User: The target is a bacterial DUF302 domain-containing protein.

Target sequence: MYAFDVTVNQSIEDAIETLTAVLKNHHLGIVSDVNVQAIIKNKLDEDIPGYRMLGACNPKLAKRVIDADPRAGTLLPCNIVASENDGKTTFYFMDPKTVFSLTDNEEILAVAKEADEILAKVKAELS

Starting binder: SMREEMERVQDRLFEAVARIFRVRPDDPEFRELYEELKEFAGRGYRRMDEVMDDPGISLEDFIFAIQLQNNLESGVNLLKMVLEENQ

Predicted complex (target, then binder):
């Protein structure tokens, strides 16, 4: 259970616009948007449905994690996958509590709890 | 090896991001280091495109290259957000 999801009845581009607005209301910004569909087409000449790898972050939360352990930066940003099928888009959210559960660093665990609470609200607003 | 090269790029990215976060955003050094990171990340991103074109690349290394491009992009943009919030 390292991810949870929500499906919206929108195309992938419209869904990402909706997600971006909801994230902004919760002080999260999109910091990366890798078009995996395009990469697979360009590199392997294969067609897949829309698939985007997004990163969302709050700079203040990110700084707390990185200050506590620079190697924990490998677990930032909060990864969100957008996957399009049949005209609908499903977002898969990384669960910060599950991902950070292997550390005993109290500050990172506190940030993970804060991030989890924020993402739960984002999911509820998209539902 | 190809994987070791990619891991070194990633390690350098994370070390640079951590270092820059410890500089005050209103210090001219912050913008200077951010611009250096942006140049490094751009070269890293293009290198990952070359890595993904290697006909001998394993699936694991191909996926790593995509993830590294994501990390290079996100690291730069995270620091950009810090700069913009302090204007």
């Amino acid at each position: 259970m390292y991810a949870f999801d929500v499906t919206v009845n929108q195309s992938i581009e419209d869904a990402i616009e909706t997600l971006t607005a909801v994230l902004k209301n919760h002080h999260l910004g999109i910091v990366s948007d890798v078009n995996v569909q395009a990469i697979i087409k360009n590199k392997l000449d294969e067609d897949i449905p829309g698939y985007r790898m997004l990163g969302a972050c709050n700079p203040k939360l990110a700084k707390r994690v990185i200050d506590a352990d620079p190697r924990a930066g490998t677990l930032l940003p909060c990864n969100i996958v957008a996957s399009e099928n049949d005209g609908k888009t499903t977002f898969y959210f990384m669960d910060p509590k599950t991902v950070f559960s292997l550390t005993d660093n109290e500050e990172i665990l506190a940030v993970a709890k804060e991030a989890d609470e924020i993402l739960a609200k984002v999911k509820a607003e998209l539902s | 090896s190809m994987r070791e090269e990619m891991e070194r790029v990633q390690d350098r990215l994370f070390e640079a991001v951590a270092r820059i976060f410890r500089v005050r955003p209103d210090d001219p050094e912050f913008r200077e280091l951010y611009e250096e990171l942006k140049e490094f990340a751009g070269r890293g991103y293009r290198r990952m495109d070359e890595v993904m074109d290697d006909p001998g690349i394993s699936l694991e290394d191909f996926i790593f290259a995509i993830q590294l491009q994501n990390n290079l992009e996100s690291g730069v943009n995270l620091l950009k957000m810090v700069l913009e919030e302090n204007q």

All structures and binding outcomes here are computed, not measured.

The first mutant has alanine in place of the binder's Glu73. How does it fare?

Advisor: Glu73, on helix 3, rests against target Ser32 and hydrogen-bonds to the backbone of target Asp33. The calculation strongly disfavors alanine. No reliable binding pose emerges, probably because a methyl group cannot supply that bond.

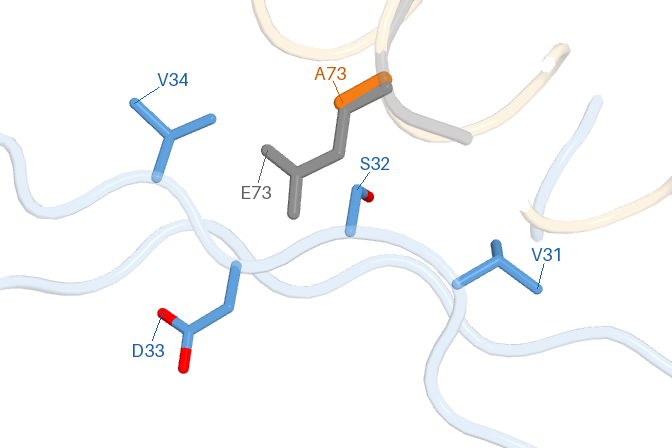
Alanine (orange) in place of Glu73 (gray), with target residues including Ser32 and Asp33 in blue. Here and below, any dashes link polar atoms that lie close in one sampled model; the text counts only contacts that most of the models share.

User: What about lysine in place of that same Glu73?

Advisor: This is also strongly disfavored, and the binder's placement becomes uncertain. Lysine is long enough, but its positive tip cannot accept a hydrogen bond, which may be what the target backbone needs.

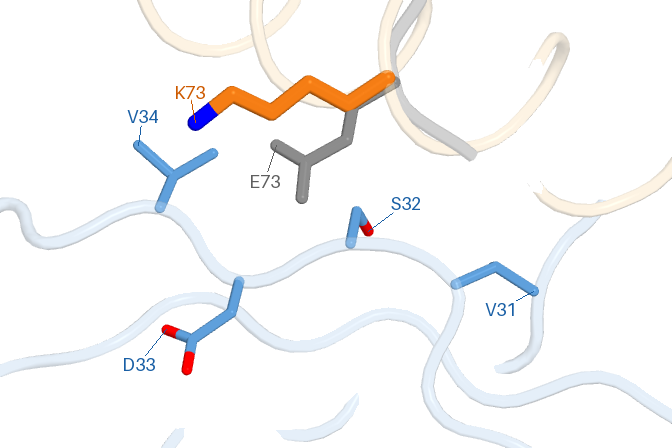
Lysine in place of Glu73, near target Ser32 and Asp33.

User: And valine in place of Ile66, with serine in place of Leu78?

Advisor: Both sit on helix 3, where Ile66 touches target Ile39 and Leu78 meets target Cys57, Pro59 and Ala62. The pair is disfavored. Valine keeps its contact, while serine only grazes target Val31, Cys57 and Pro59. Reduced hydrophobic packing may outweigh new contacts from binder Arg22 and Met81, though neither change is isolated here.

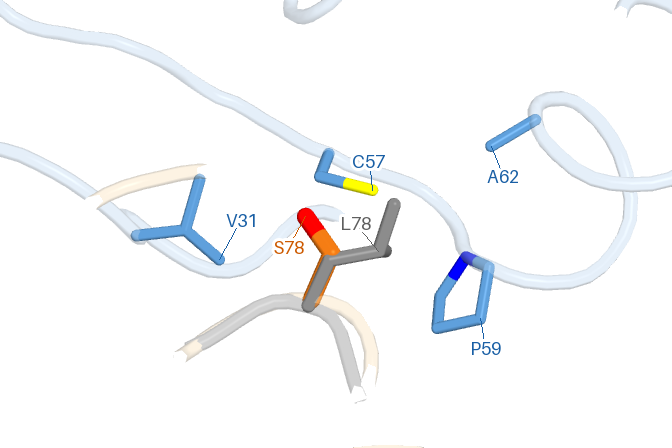
Serine in place of Leu78, near target Cys57, Pro59 and Ala62.

User: How about proline in place of Leu78, alone?

Advisor: Replacing the leucine on that nonpolar patch with proline is heavily disfavored. Proline touches target Val31 and Cys57 but misses Pro59 and Ala62, and binder Ser74 loses target Val31. Lacking a backbone amide hydrogen, proline probably also distorts the helix.

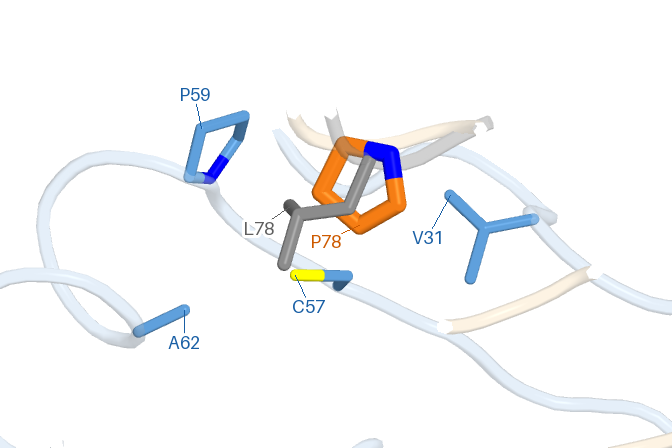
Proline in place of Leu78, near target Val31, Cys57 and Pro59.

User: What happens with leucine in place of Ala16 and glutamine in place of Glu73?

Advisor: Ala16, on helix 1, has no consistent target contact, while Glu73 meets target Ser32 and Asp33. The calculation favors this mutant, which replaces the start as the working design. Leucine also finds no regular partner, glutamine keeps both of glutamate's contacts, and binder Ser74 gains a backbone-to-backbone hydrogen bond with target Val31. An amide apparently serves at position 73, but the gain cannot be assigned to either change alone.

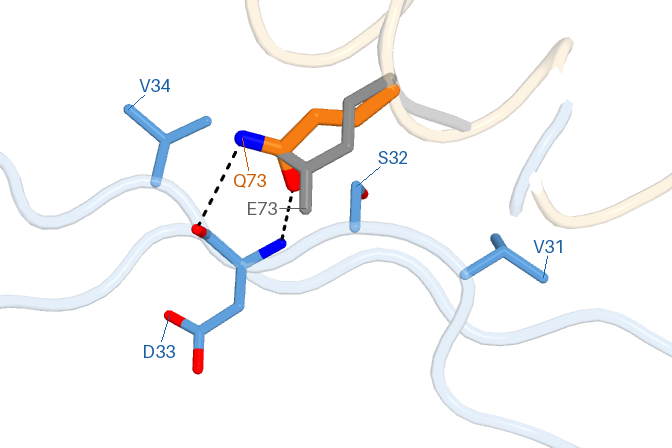
Glutamine in place of Glu73, near target Ser32 and Asp33.

User: From there, what about leucine in place of Ile66 and tryptophan in place of Leu78?

Advisor: Binder Ile66 now touches target Ile39 and Met53, and Leu78 still covers target Cys57, Pro59 and Ala62. The combination is strongly disfavored, with no dependable pose. Tryptophan may be too bulky, or leucine's branching may fit poorly.

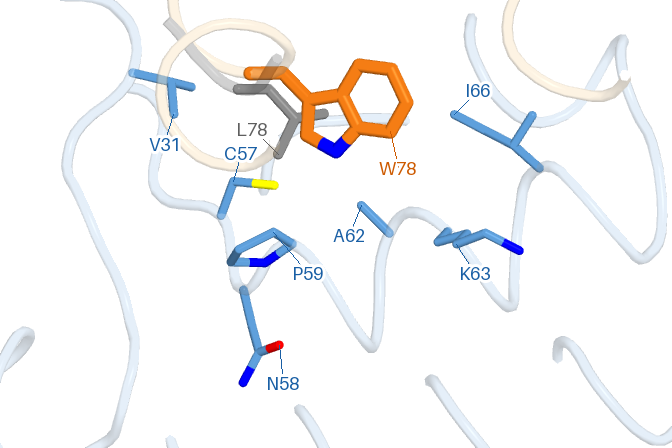
Tryptophan in place of Leu78, near target Cys57, Pro59 and Ala62.

User: Suppose leucine in place of Ile66 comes with glutamine in place of Asp53?

Advisor: Asp53, on helix 2, lies against target Lys43 and forms a salt bridge with it. This pair is strongly disfavored too, and yields no trustworthy arrangement. Losing the charge could matter, as could the leucine shared with the previous mutant.

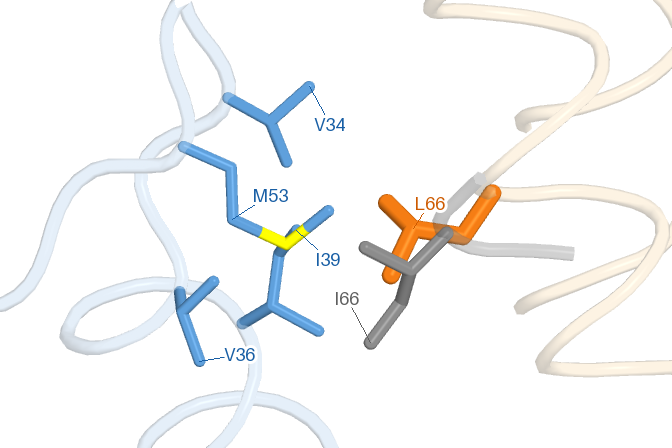
Leucine in place of binder Ile66, near target Ile39 and Met53.

User: And just tyrosine in place of Asp53, that partner of target Lys43?

Advisor: The calculation disfavors it by a wide margin. Tyrosine instead touches and hydrogen-bonds to target Asn42, and binder Asp49 loses its salt bridge and hydrogen bond to target Lys43. New hydrogen bonds from binder Met52, Asp54 and Ser74 apparently cannot make up for two lost charge pairs.

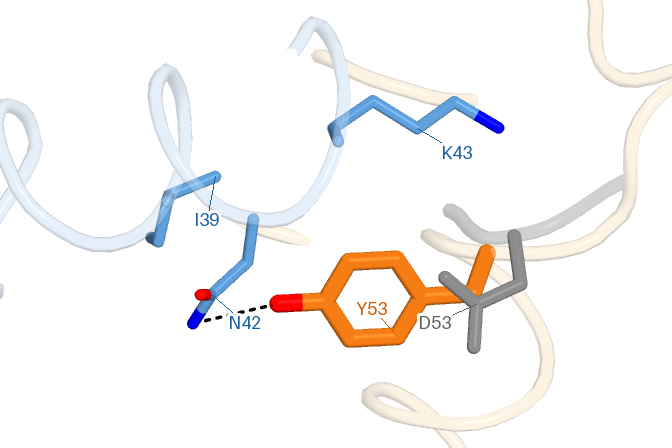
Tyrosine in place of Asp53, near target Asn42 and Lys43.

User: What does alanine in place of Ser74 do?

Advisor: Ser74, on helix 3, sits against target Val31 and Pro77, with its backbone bonded to that of Val31. Alanine is favored and joins the working design. The contacts stay the same, so the likely benefit is removing a polar hydroxyl from between two nonpolar side chains.

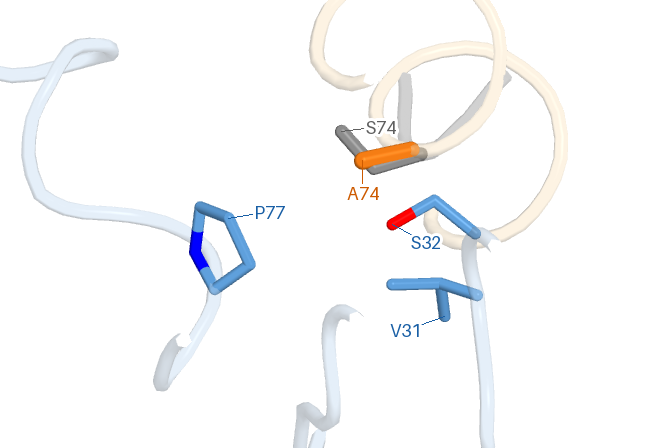
Alanine in place of Ser74, near target Val31 and Pro77.

User: How does asparagine in place of Asp49 fare?

Advisor: Asp49, on helix 2, holds target Lys43 through a salt bridge and a backbone hydrogen bond. The change is disfavored. Asparagine retains only the hydrogen bond, and since the two side chains are similar in shape, the charge seems to be what counts.

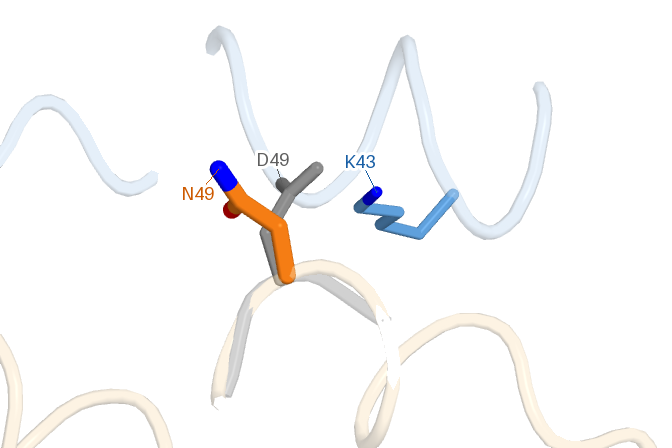
Asparagine in place of Asp49, near target Lys43.

User: What about serine in place of Ala18, with methionine in place of Asn70?

Advisor: Ala18, on helix 1, brushes target Ile66 and Pro70. Asn70, on helix 3, hydrogen-bonds to target Ser32 and touches target Val34 and Met53. The mutant is heavily disfavored. Serine remains peripheral, while methionine spreads over target Ser32, Val34, Met53 and Leu54 without the hydrogen bond. Binder Phe21 loses its backbone bond to target Lys63, and binder Phe62 loses target Ile40 and Leu44. Methionine may shift the binder, though serine could contribute.

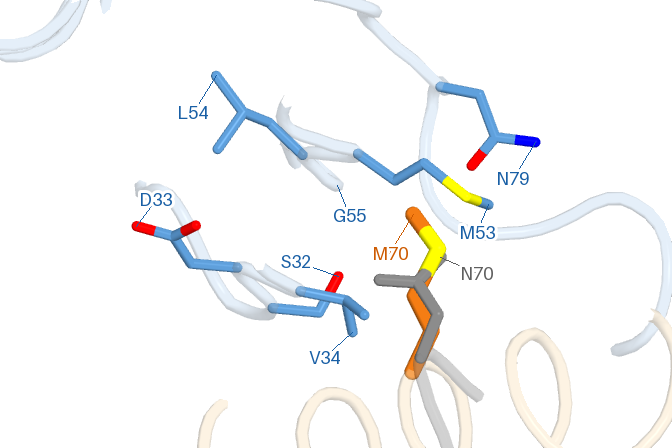
Methionine in place of Asn70, near target Ser32, Val34 and Met53.

User: And valine in place of Ile66, this time alone?

Advisor: The binder's isoleucine spans target Ile39 and Met53. The calculation disfavors shortening it. Valine reaches only Ile39, and binder Phe62 loses target Ile40, suggesting that isoleucine's extra carbon helps fill this hydrophobic site.

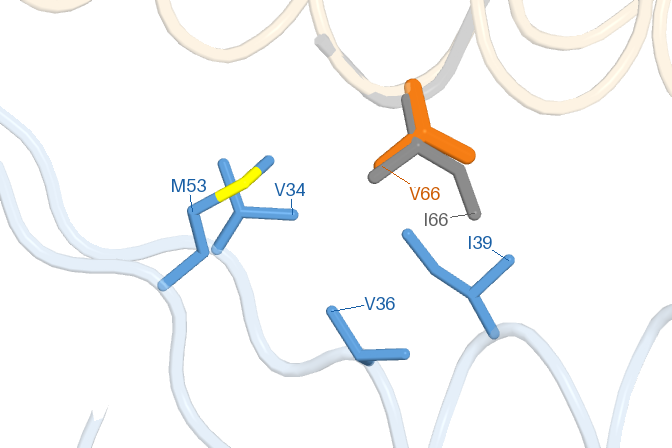
Valine in place of binder Ile66, near target Ile39 and Met53.

User: What if glutamate returns in place of Gln73?

Advisor: Gln73 touches target Ser32 and bonds to the backbone of target Asp33. The calculation is essentially indifferent, so glutamine stays. Glutamate makes both contacts, although binder Ala74 loses its backbone bond to target Val31. Given the alanine and lysine results, accepting a hydrogen bond probably matters more here than carrying a negative charge.

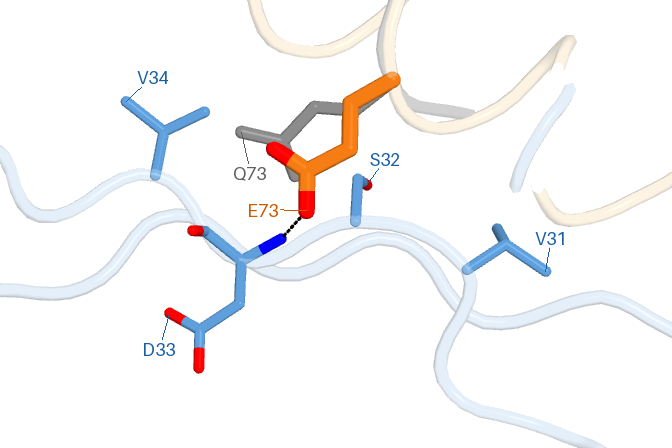
Glutamate in place of Gln73, near target Ser32 and Asp33.

User: How about threonine in place of Asn70, the residue bonded to target Ser32?

Advisor: It is strongly disfavored. Threonine only skims target Ser32, Val34 and Met53, and is probably too short to make the bond. Binder Phe21 also loses its bond to target Lys63, and binder Phe62 leaves target Leu44.

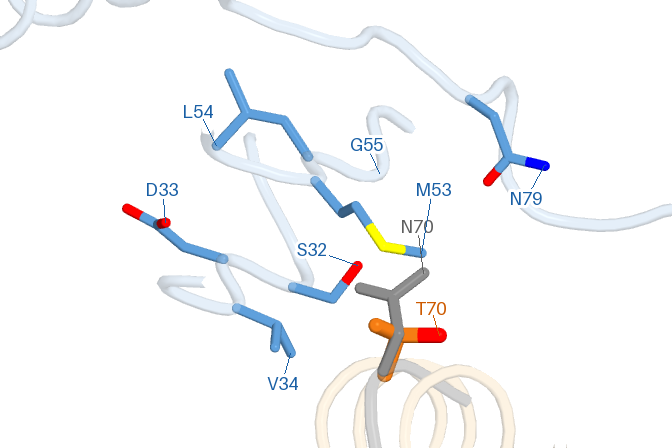
Threonine in place of Asn70, near target Ser32, Val34 and Met53.

User: And tyrosine in place of Arg22?

Advisor: Arg22, on helix 1, makes only glancing contact with target Pro70. Tyrosine is disfavored. It lightly touches target Ile66, Asp67 and Pro70, and these contacts do not explain the result.

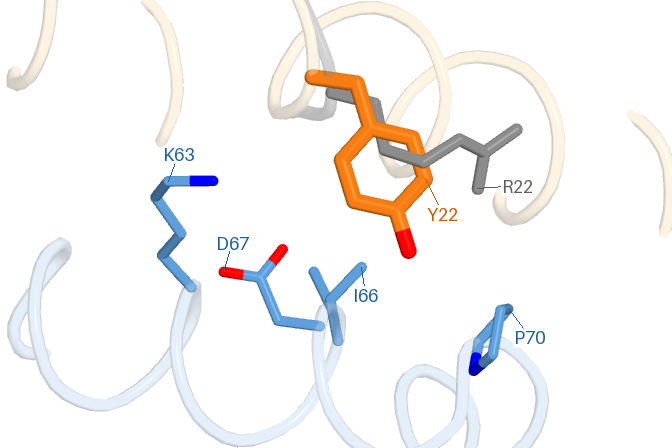
Tyrosine in place of Arg22, near target Ile66, Asp67 and Pro70.

User: What about isoleucine in place of Asn70, beside target Ser32, Val34 and Met53?

Advisor: The calculation strongly disfavors it. Isoleucine keeps the two nonpolar contacts but cannot bond to the serine. Binder Met81 gains target Gly29, while binder Phe21, Asp49 and Phe62 each lose an interaction. Methionine, threonine and isoleucine all forfeit asparagine's hydrogen bond, which suggests that it helps seat the whole binder.

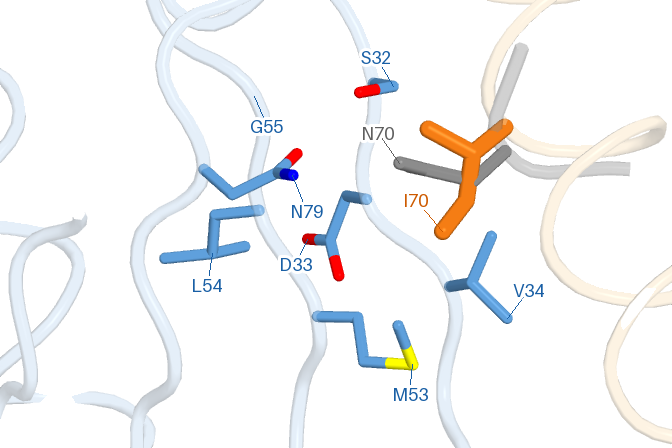
Isoleucine in place of Asn70, near target Ser32, Val34 and Met53.

User: How does phenylalanine in place of Ala74 do?

Advisor: Ala74 nestles against target Val31 and Pro77. Phenylalanine is heavily disfavored. Its ring additionally reaches target Cys57 and Leu76, but binder Ile66 loses target Met53 and binder Phe21 loses its bond to target Lys63. The extra bulk probably wedges the surfaces apart.

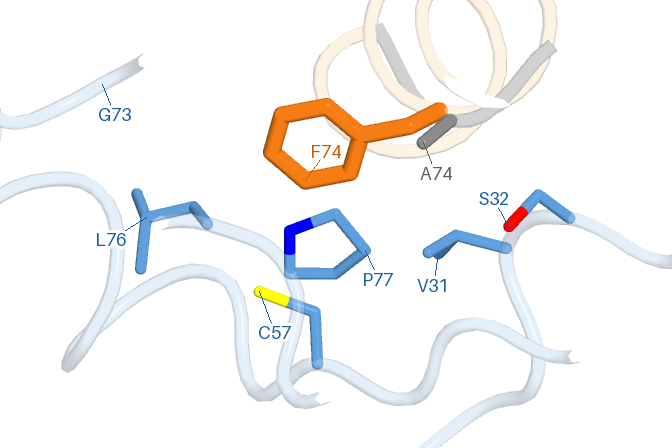
Phenylalanine in place of Ala74, near target Val31, Cys57, Leu76 and Pro77.

User: And tryptophan in place of Ile63?

Advisor: Ile63, on helix 3, has no lasting contact with the target. Tryptophan is favored by the calculation and enters the working design. It lies against target Tyr51 and Met53, probably covering nonpolar surface beyond isoleucine's reach. That seems to outweigh losing the backbone bond between binder Ala74 and target Val31.

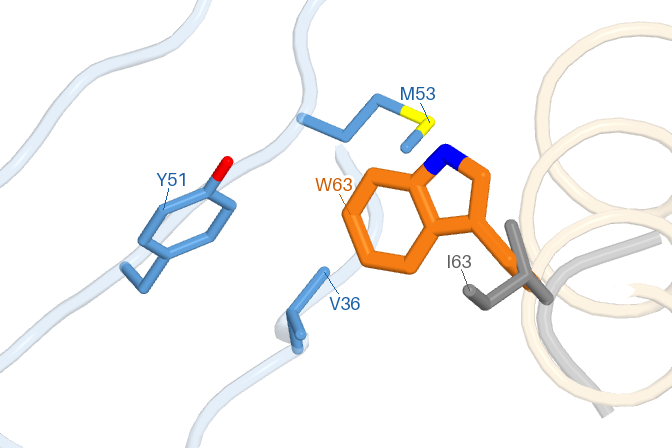
Tryptophan in place of Ile63, near target Tyr51 and Met53.

User: What about leucine in place of Met52?

Advisor: Met52, on helix 2, touches target Ile39 and Lys43. Leucine is neither clearly favored nor disfavored, so methionine stays. Leucine retains only the lysine contact, suggesting that the other contributes little.

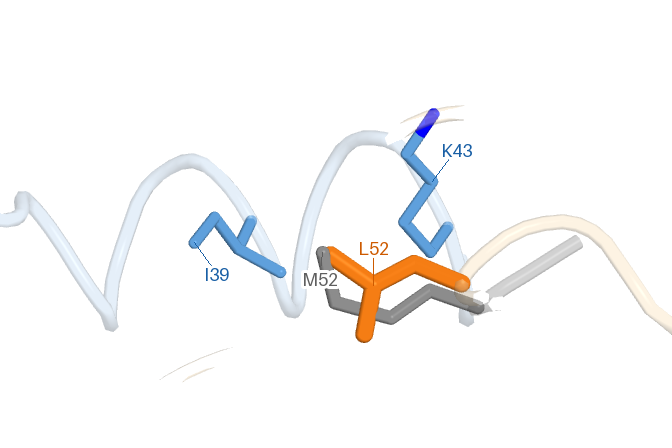
Leucine in place of Met52, near target Ile39 and Lys43.

User: Which design comes out best overall?

Advisor: It has leucine in place of Ala16, tryptophan in place of Ile63, glutamine in place of Glu73 and alanine in place of Ser74. The calculation strongly favors it over the start and predicts its interface with confidence.

Final binder: SMREEMERVQDRLFELVARIFRVRPDDPEFRELYEELKEFAGRGYRRMDEVMDDPGISLEDFWFAIQLQNNLQAGVNLLKMVLEENQ

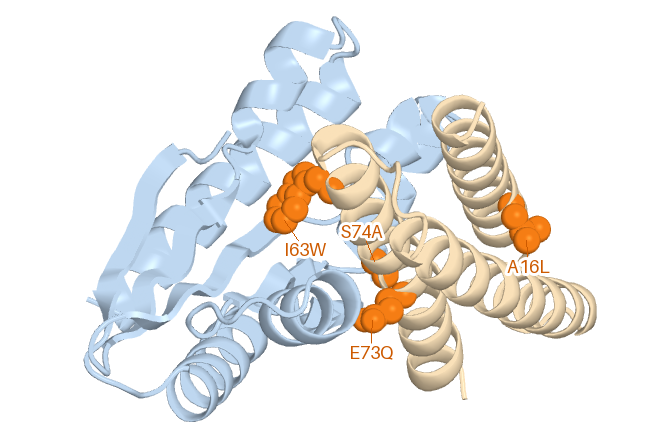
The final complex, with the target pale blue, the binder pale orange and side chains that differ from the start as orange spheres.

User: So what does this target want from a binder?

Advisor: The predictions favor an interface carried mainly by helix 3, with a polar center and hydrophobic flanks. At the center, they prefer asparagine at binder position 70, bonding to target Ser32 and Asn79, and glutamine or glutamate at 73, bonding to the backbone of target Asp33. Position 74 does best with small, nonpolar alanine.

On the flanks, they favor tryptophan at 63 against target Tyr51 and Met53, isoleucine at 66 against target Val36, Ile39 and Met53, and leucine at 78 against target Cys57, Pro59 and Ala62. On helix 2, they favor keeping the acidic Asp49 and Asp53 beside target Lys43. Binder Phe14, Phe21, Phe62 and Asn77 also make modelled contacts, though no mutant tests them.

The predictions argue against removing the central side-chain hydrogen bonds, neutralizing the aspartates, shortening position 66, crowding position 74 or putting proline at 78. Added bulk is favored at position 63, where it reaches new surface, but extra contacts at 70 and 74 come with losses across the interface.